# An antibody meets an HPr domain

Let's begin with a methionine. It sits beside an isoleucine in a helix of our target, an HPr domain-containing protein from Eubacteriales. Around it, the site takes in another helix, a short loop and some polar strands.

Here is the target: MSKKELVVGTSLVERPIAMLVQTAGRYASELHLQMDNKNINLKSIMGVISIGNLVGHDVVISADGPDEEEALEAIVEFLS

And here is our starting antibody Fv: VH: DVQLQESGPSLVKPSQTLSLTCSVTGDSSSNDDWSWIRKFPGNRLEYMGYVDFEGEGYYNPSLKSRISITRDTSKNQYYLDLNSVTTEDTATYYCANDQFDYWGQGTLVTVSA VL: DIVLTQSPATLSVTPGNSVSLSCRASQSEYSIFHWYQQKSHESPRLLIKYASIRASGIPSRFSGSGSGTDFTLSINSVETEDFGMYFCQQITPGTATFGGGTKLEIK

The two are predicted to dock like this:
Amino acid sequence: MSKKELVVGTSLVERPIAMLVQTAGRYASELHLQMDNKNINLKSIMGVISIGNLVGHDVVISADGPDEEEALEAIVEFLS
Amino acid sequence: DVQLQESGPSLVKPSQTLSLTCSVTGDSSSNDDWSWIRKFPGNRLEYMGYVDFEGEGYYNPSLKSRISITRDTSKNQYYLDLNSVTTEDTATYYCANDQFDYWGQGTLVTVSA
Amino acid sequence: DIVLTQSPATLSVTPGNSVSLSCRASQSEYSIFHWYQQKSHESPRLLIKYASIRASGIPSRFSGSGSGTDFTLSINSVETEDFGMYFCQQITPGTATFGGGTKLEIK
């Protein structure tokens, strides 16, 4: 399992939240976003679309699986 | 790959609870949330709700007072309970994964006296 | 309430011709849009995800376009195996909604 903390950048202003789910779906690893007391499965369309505005929030991204390092990097880049 | 199979009774009497099981096999590690959908006679599809990886259910408001969706992660099984059924609940019931790219074969449930 | 209006309800086509199916959503914000095919006695099959991306294994004659509230599924050179029901789906926070469907049938 690999984890990274970040503050969600303004890239989401220019990107639909649906693309986050699409990006997560490209990887075999489990992918989760933790914000406050919420833990969101990044491959769940329903879970991700229900998050609301992420910009400026502190989040922890976790990846666990065979491609976890590549998956984590992709999600962190998407959210930066 | 993921395979889904619905199972349960094909006939339920009005006022009873409809209980269905979705059994998931294959590599389900990337699919933590599981949905139930039904198709009425006349080809109308209705999203019923889902259960998340923590076991919390989220439901279509039209069904919220009657529906429960739960999971047993150790068995990789996901359950639909629909209370107080009427003949209007006659439908084919499907389970699907969180990306909606894998669906079960569907199971027809008839509600009849 | 979210409403998806599909048109036409029935579309008769000679194989080899091209068609377009329409889906209009009553709301557009924070939404994801998919298209499905369902043949008789089969489960829904995801055709187009995120409005315009073909799902795995879907032939290139299928394409999706549109944004906001207006979405189109195009089928170039319809083949006999394409006959059946087509549904659009809008996914929004907390729920999903399906359109009423378009039946594609042989002319």

HC and LC denote its heavy and light chains, numbered sequentially along each. Nobody has measured binding here: every structure and outcome you'll meet is a computed prediction.

That methionine is target M46, and at the outset HC Y47, HC Y50 and LC I91 gather around it. The light chain covers the target's helices, while the heavy chain reaches across to its loop and strands. Each trial mutates the working design, meaning the best so far, and is judged against it.

## The helices and the neighboring loop

Trial 1 is HC D33E + HC Y50E + HC D98E + LC I32L, and binding is expected to decrease. HC E33 still hydrogen-bonds to target S44, and HC E50 still lies against target M46. But the longer acid at HC 98 loses the hydrogen bond to target N41, and HC Q99 loses its bond to the backbone of target K43. LC L32 trades target I49 for I45. The missing polar contacts may be the cost, though we can't single out a mutation.

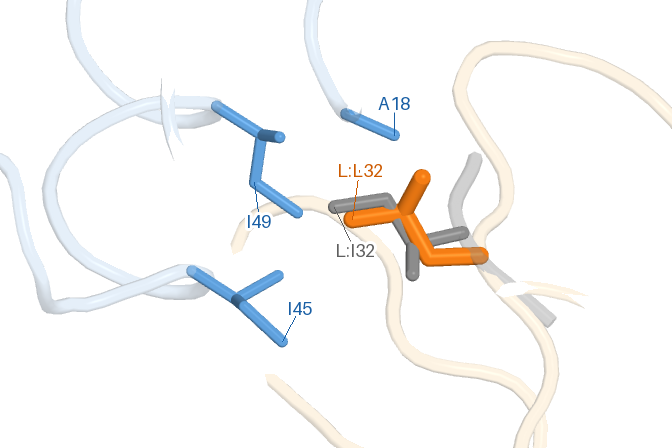
LC I32L near target A18, I45 and I49, with the old side chain gray, the new one orange and target residues blue. Here and below, any dashes link polar atoms that lie close in one sampled model; the text follows the consensus of the predictions, so the two can differ.

In trial 2 the mutation is LC Y50S, and the predicted hold is neither tighter nor looser. The tyrosine rests on target Q22, whereas serine only grazes target A18. Meanwhile LC K49 takes up Q22, and HC D98 and Q99 find hydrogen bonds to the target backbone, perhaps making up for the ring. We keep the tyrosine.

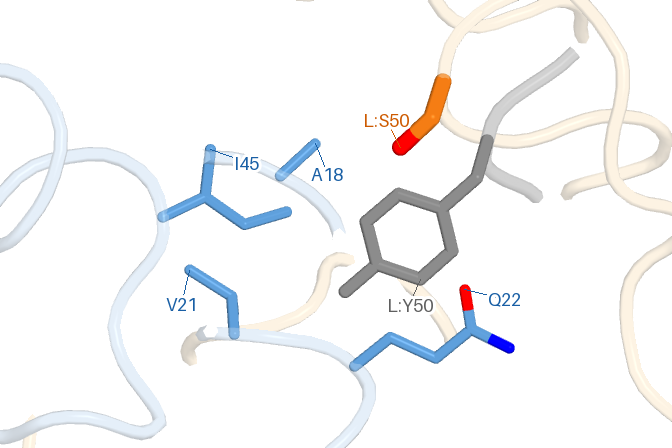
LC Y50S with target A18, V21, Q22 and I45.

Following HC F100M + LC S31M in trial 3, modelled binding is essentially unaltered. Neither methionine settles on the target, so the phenylalanine's contact with target I45 is gone. LC I32 now reaches that isoleucine, which suggests that another hydrophobic side chain can cover it. We retain neither mutation.

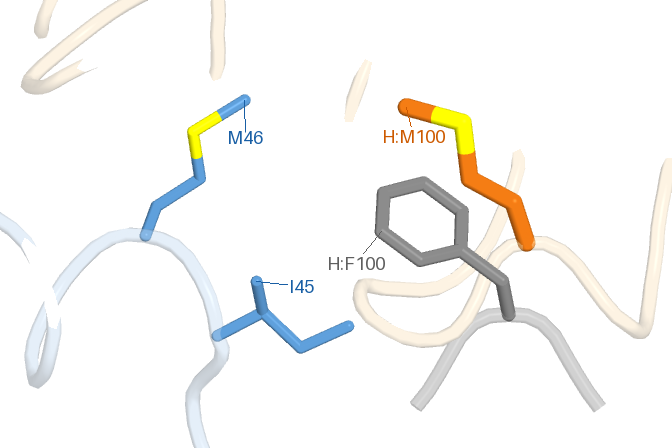
HC F100M with target I45 and M46.

Trial 4, HC S30N + LC P93A, is predicted to be neutral for binding. Where serine made no lasting contact, the asparagine hydrogen-bonds to the backbone of target A28 and E30. However, alanine gives up most of the proline's contact with target I49, and LC I91 leaves target M46. Gains and losses may cancel, and the working design stands.

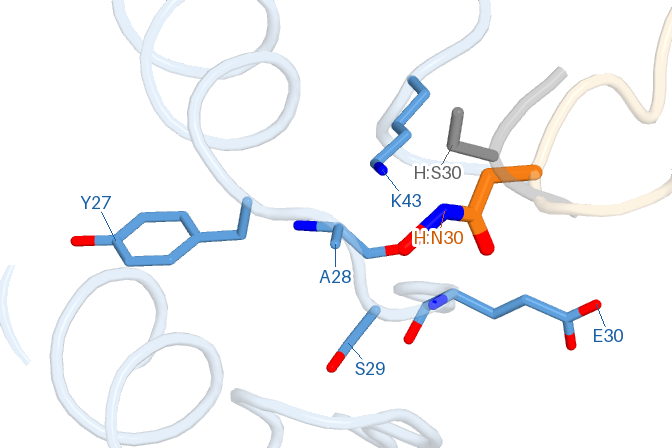
HC S30N beside target Y27, A28, S29, E30 and K43.

Trial 5 builds HC Q99H, and this variant is the stronger binder in the prediction. Like glutamine, histidine hydrogen-bonds to the backbone of target K43, but its ring also lies against target I45. A side chain that is both polar and flat plausibly suits this spot, where an exposed backbone adjoins a hydrophobic residue. HC H99 joins the working design.

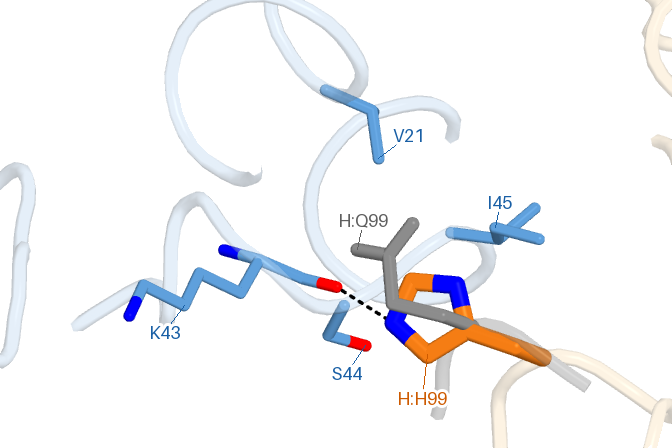
HC Q99H with target V21, K43, S44 and I45.

With HC Y50F + LC Y50A in trial 6, binding is expected to fall sharply. Notice that these are different tyrosines. On the heavy chain, phenylalanine sheds the hydroxyl but stays on target M46. On the light chain, tyrosine now covers target A18 and Q22, and alanine hardly reaches even A18. That lost cover is a tempting explanation, but serine was tolerated here, and the heavy-chain mutation may share the cost.

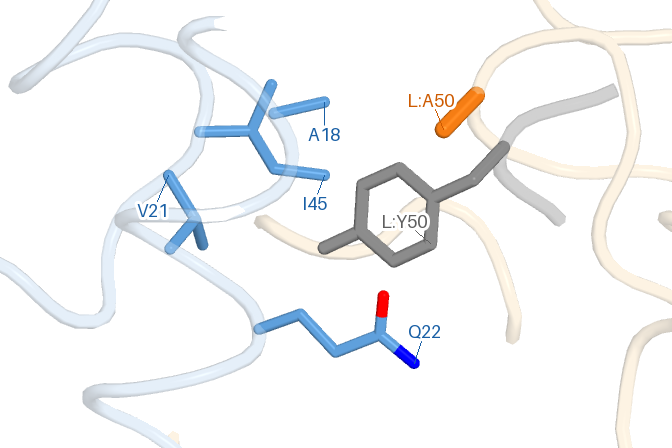
LC Y50A with target A18, V21, Q22 and I45.

Trial 7 is LC G94N. The predicted effect on the hold? Neither tighter nor looser. Glycine has no persistent contact in the current working design, and asparagine merely brushes target M46 and S50. It seems to add too little to matter, so glycine stays.

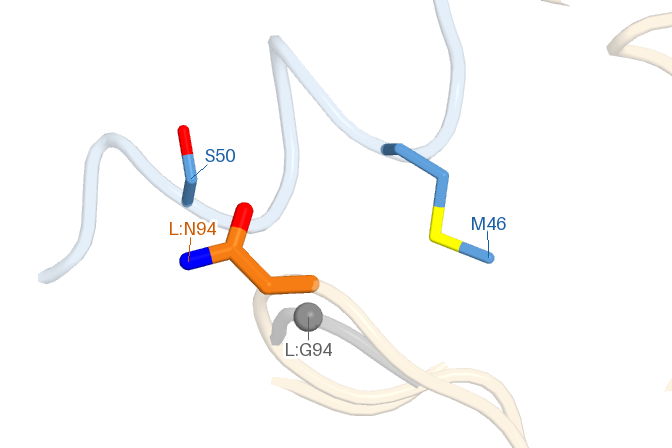
LC G94N near target M46 and S50.

## The strands and the rim of the methionine

After HC F53Q in trial 8, computed binding is about the same. Phenylalanine spreads over target H32, N39 and N41, while glutamine just skims N41. You might expect a penalty, and the contacts don't explain its absence. We stay with phenylalanine.

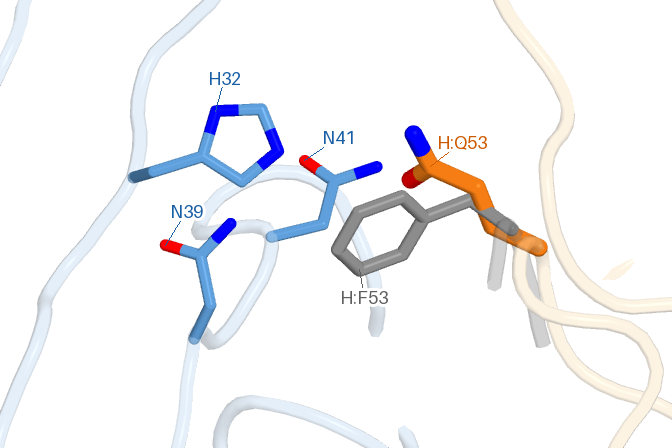
HC F53Q with target H32, N39 and N41.

Trial 9 combines HC N31D + HC D33E + HC Y50Q + LC G94N, and the set is predicted to favor binding. HC 31, previously without a stable contact, now hydrogen-bonds to target H32 and, through backbone, to target N41. It also lies against target E30, despite their like charges. HC E33 keeps the bond to target S44.

HC Q50 stays on target M46, where HC Y58 takes over from HC Y47 and LC I91. LC N94 gains a backbone hydrogen bond to target S50, which it didn't make when introduced alone. The new polar contacts may well explain the gain, but the credit belongs to the set, and we carry it all forward.

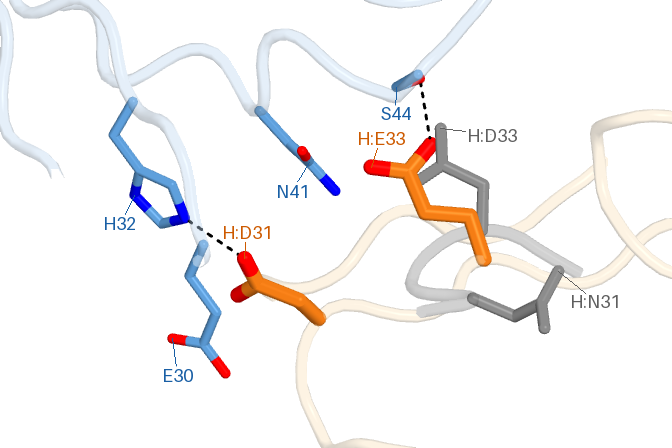
HC N31D + HC D33E with target E30, H32, N41 and S44, the old binder laid onto the new pose.

Trial 10 gives us the LC Y50I variant, predicted to be the weaker binder. Isoleucine keeps target A18 but loses Q22. Farther away, HC Y58 leaves target M46, and the LC N94 bond to target S50 disappears. In this working design, the long, flat tyrosine may help seat the whole antibody in a way that a short, branched side chain can't.

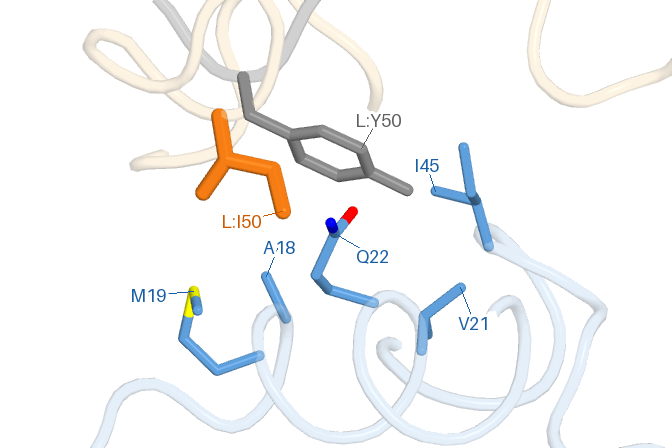
LC Y50I with target A18, M19, V21, Q22 and I45.

Once we make HC Y58H in trial 11, binding is expected to decrease. Tyrosine lies against target M46, while the smaller, more polar histidine finds no stable partner. HC Y47 and LC I91 return to the methionine, but the LC N94 bond goes again. Methionine packs well against aromatic faces, and the larger ring probably serves it better.

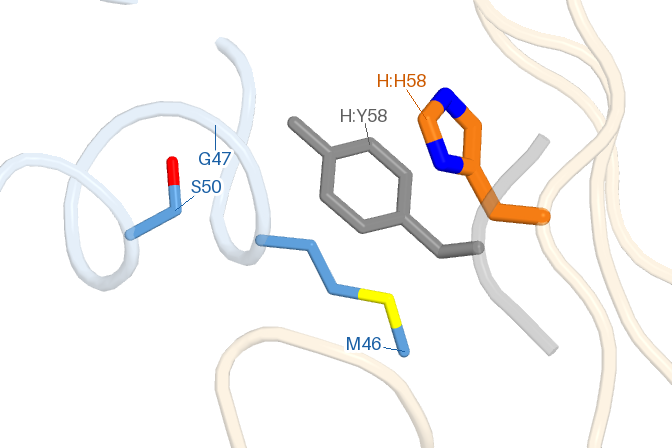
HC Y58H near target M46, G47 and S50.

Trial 12 is HC D31S + HC H99Q + LC P93S + LC N94G, and the predicted hold is much looser. HC S31 abandons the target strands. HC Q99 only grazes target K43 and loses I45. On the light chain, serine scarcely reaches target I49, and the bond from position 94 to target S50 is gone. HC D32 picks up target N41, apparently too little to offset losses across the site.

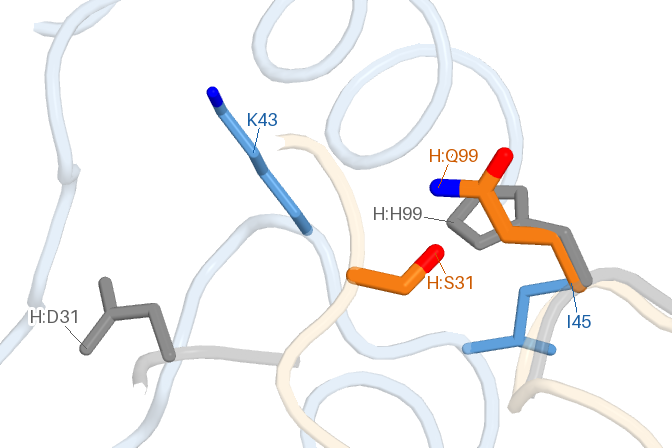
HC D31S + HC H99Q with target K43 and I45 drawn, the old binder laid onto the new pose.

## The light-chain face and the heavy-chain edge

Following LC Y50R + LC P93L in trial 13, modelled binding is greatly reduced. Arginine still covers target A18 and Q22, so merely touching them doesn't secure the outcome. Leucine lies on target S50 where proline lay on I49, and LC N94 loses its hydrogen bond. The added charge or a reshaped CDR-L3 could be responsible; we can't separate them.

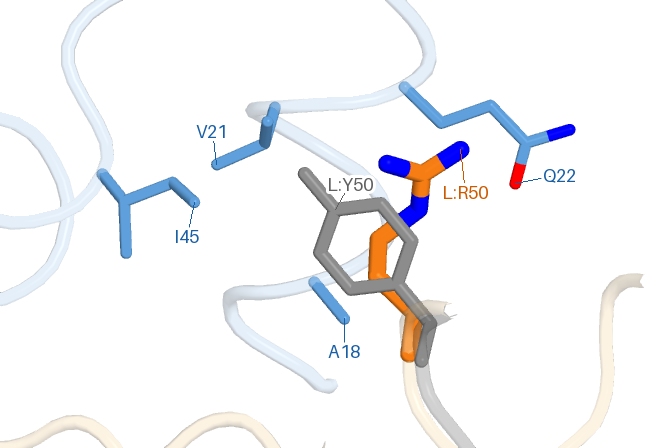
LC Y50R with target A18, V21, Q22 and I45.

Trial 14, HC D31I + LC Y50I + LC I53L + LC T92R, is predicted to be highly unfavorable. HC I31, with no polar side chain to offer, loses target E30, H32 and N41. LC I50 reaches target A18 and Q22 this time, LC L53 meets target M19, and LC R92 stays as marginal as the threonine. The LC N94 bond is again lost. LC Y50I was costly alone, and letting go of the strands plausibly adds to that.

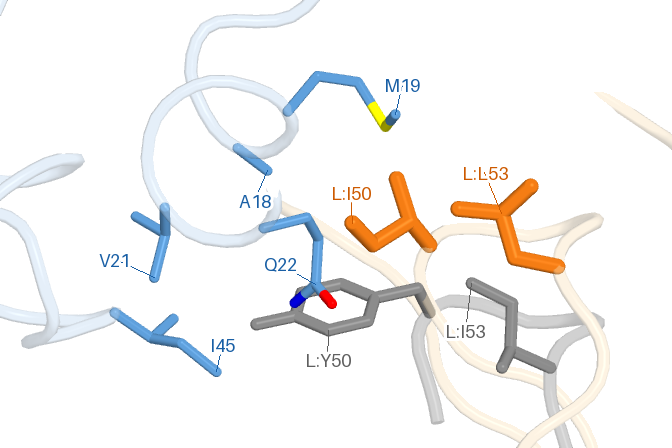
LC Y50I + LC I53L with target A18, M19, V21, Q22 and I45.

Trial 15 builds HC S30P + HC G57A, and the variant is computed to be the stronger binder. Neither position holds a contact with the target, before or after. Yet HC F53 extends to target I40, and HC E54 now rests on target N39 and hydrogen-bonds to it. Adding proline and replacing glycine both restrict a backbone, so the loops may be better set against the strands. Both mutations enter the working design.

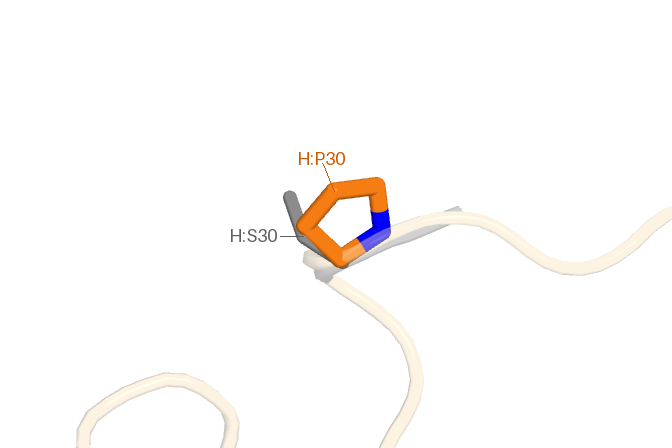
HC S30P, with no target residue close enough to be drawn.

With HC E54Q + HC H99M + LC Y50R + LC N94A in trial 16, binding is expected to drop steeply. The original residues engage target N39, K43, I45, A18, Q22 and S50, so these mutations reach right across the site. The variant's placement is too uncertain for us to read new contacts or assign a cause.

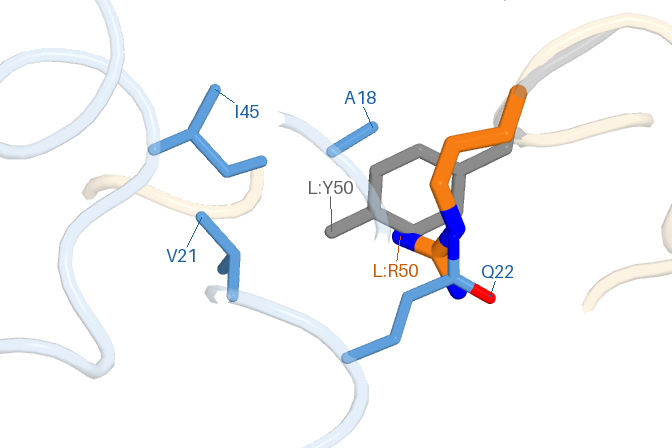
LC Y50R with target A18, V21, Q22 and I45, the variant laid onto the earlier design's pose.

## The whole interface

The best design is the one from trial 15. It carries HC S30P + HC N31D + HC D33E + HC Y50Q + HC G57A + HC Q99H + LC G94N. It is predicted to bind far better than our starting antibody, with a confidently modelled interface.

Here is its sequence: VH: DVQLQESGPSLVKPSQTLSLTCSVTGDSSPDDEWSWIRKFPGNRLEYMGQVDFEGEAYYNPSLKSRISITRDTSKNQYYLDLNSVTTEDTATYYCANDHFDYWGQGTLVTVSA VL: DIVLTQSPATLSVTPGNSVSLSCRASQSEYSIFHWYQQKSHESPRLLIKYASIRASGIPSRFSGSGSGTDFTLSINSVETEDFGMYFCQQITPNTATFGGGTKLEIK

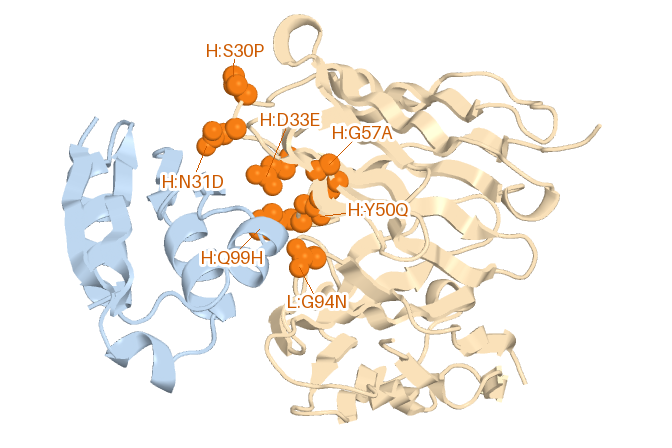
The final complex, with the target pale blue, the binder pale orange and side chains that differ from the start as orange spheres.

So what does this target want? On the helices, the predictions favor broad, uncharged side chains: tyrosine at LC 50 over target A18 and Q22, and tyrosine at HC 58 over target M46, assisted by HC Q50. Hydrophobic LC I32, I91 and P93 cover target I45 and I49. At the loop, they favor histidine at HC 99, which both bonds to the backbone of target K43 and packs on I45.

Elsewhere, the favored design relies on hydrogen bonds: HC D31 to target H32 and N41, HC E33 to target S44, HC E54 to target N39, and the LC N94 backbone to target S50. Most of these came in groups, so their individual worth is less certain. Restrained backbones at HC 30 and 57 appear helpful as a pair, while the ring at HC 53 looked replaceable when tested.

The predictions argue against isoleucine at LC 50, histidine at HC 58, and combinations that put arginine at LC 50 or pull HC 31 off the strands. They favor an antibody that covers the helices while keeping its polar hold on the loop and strands.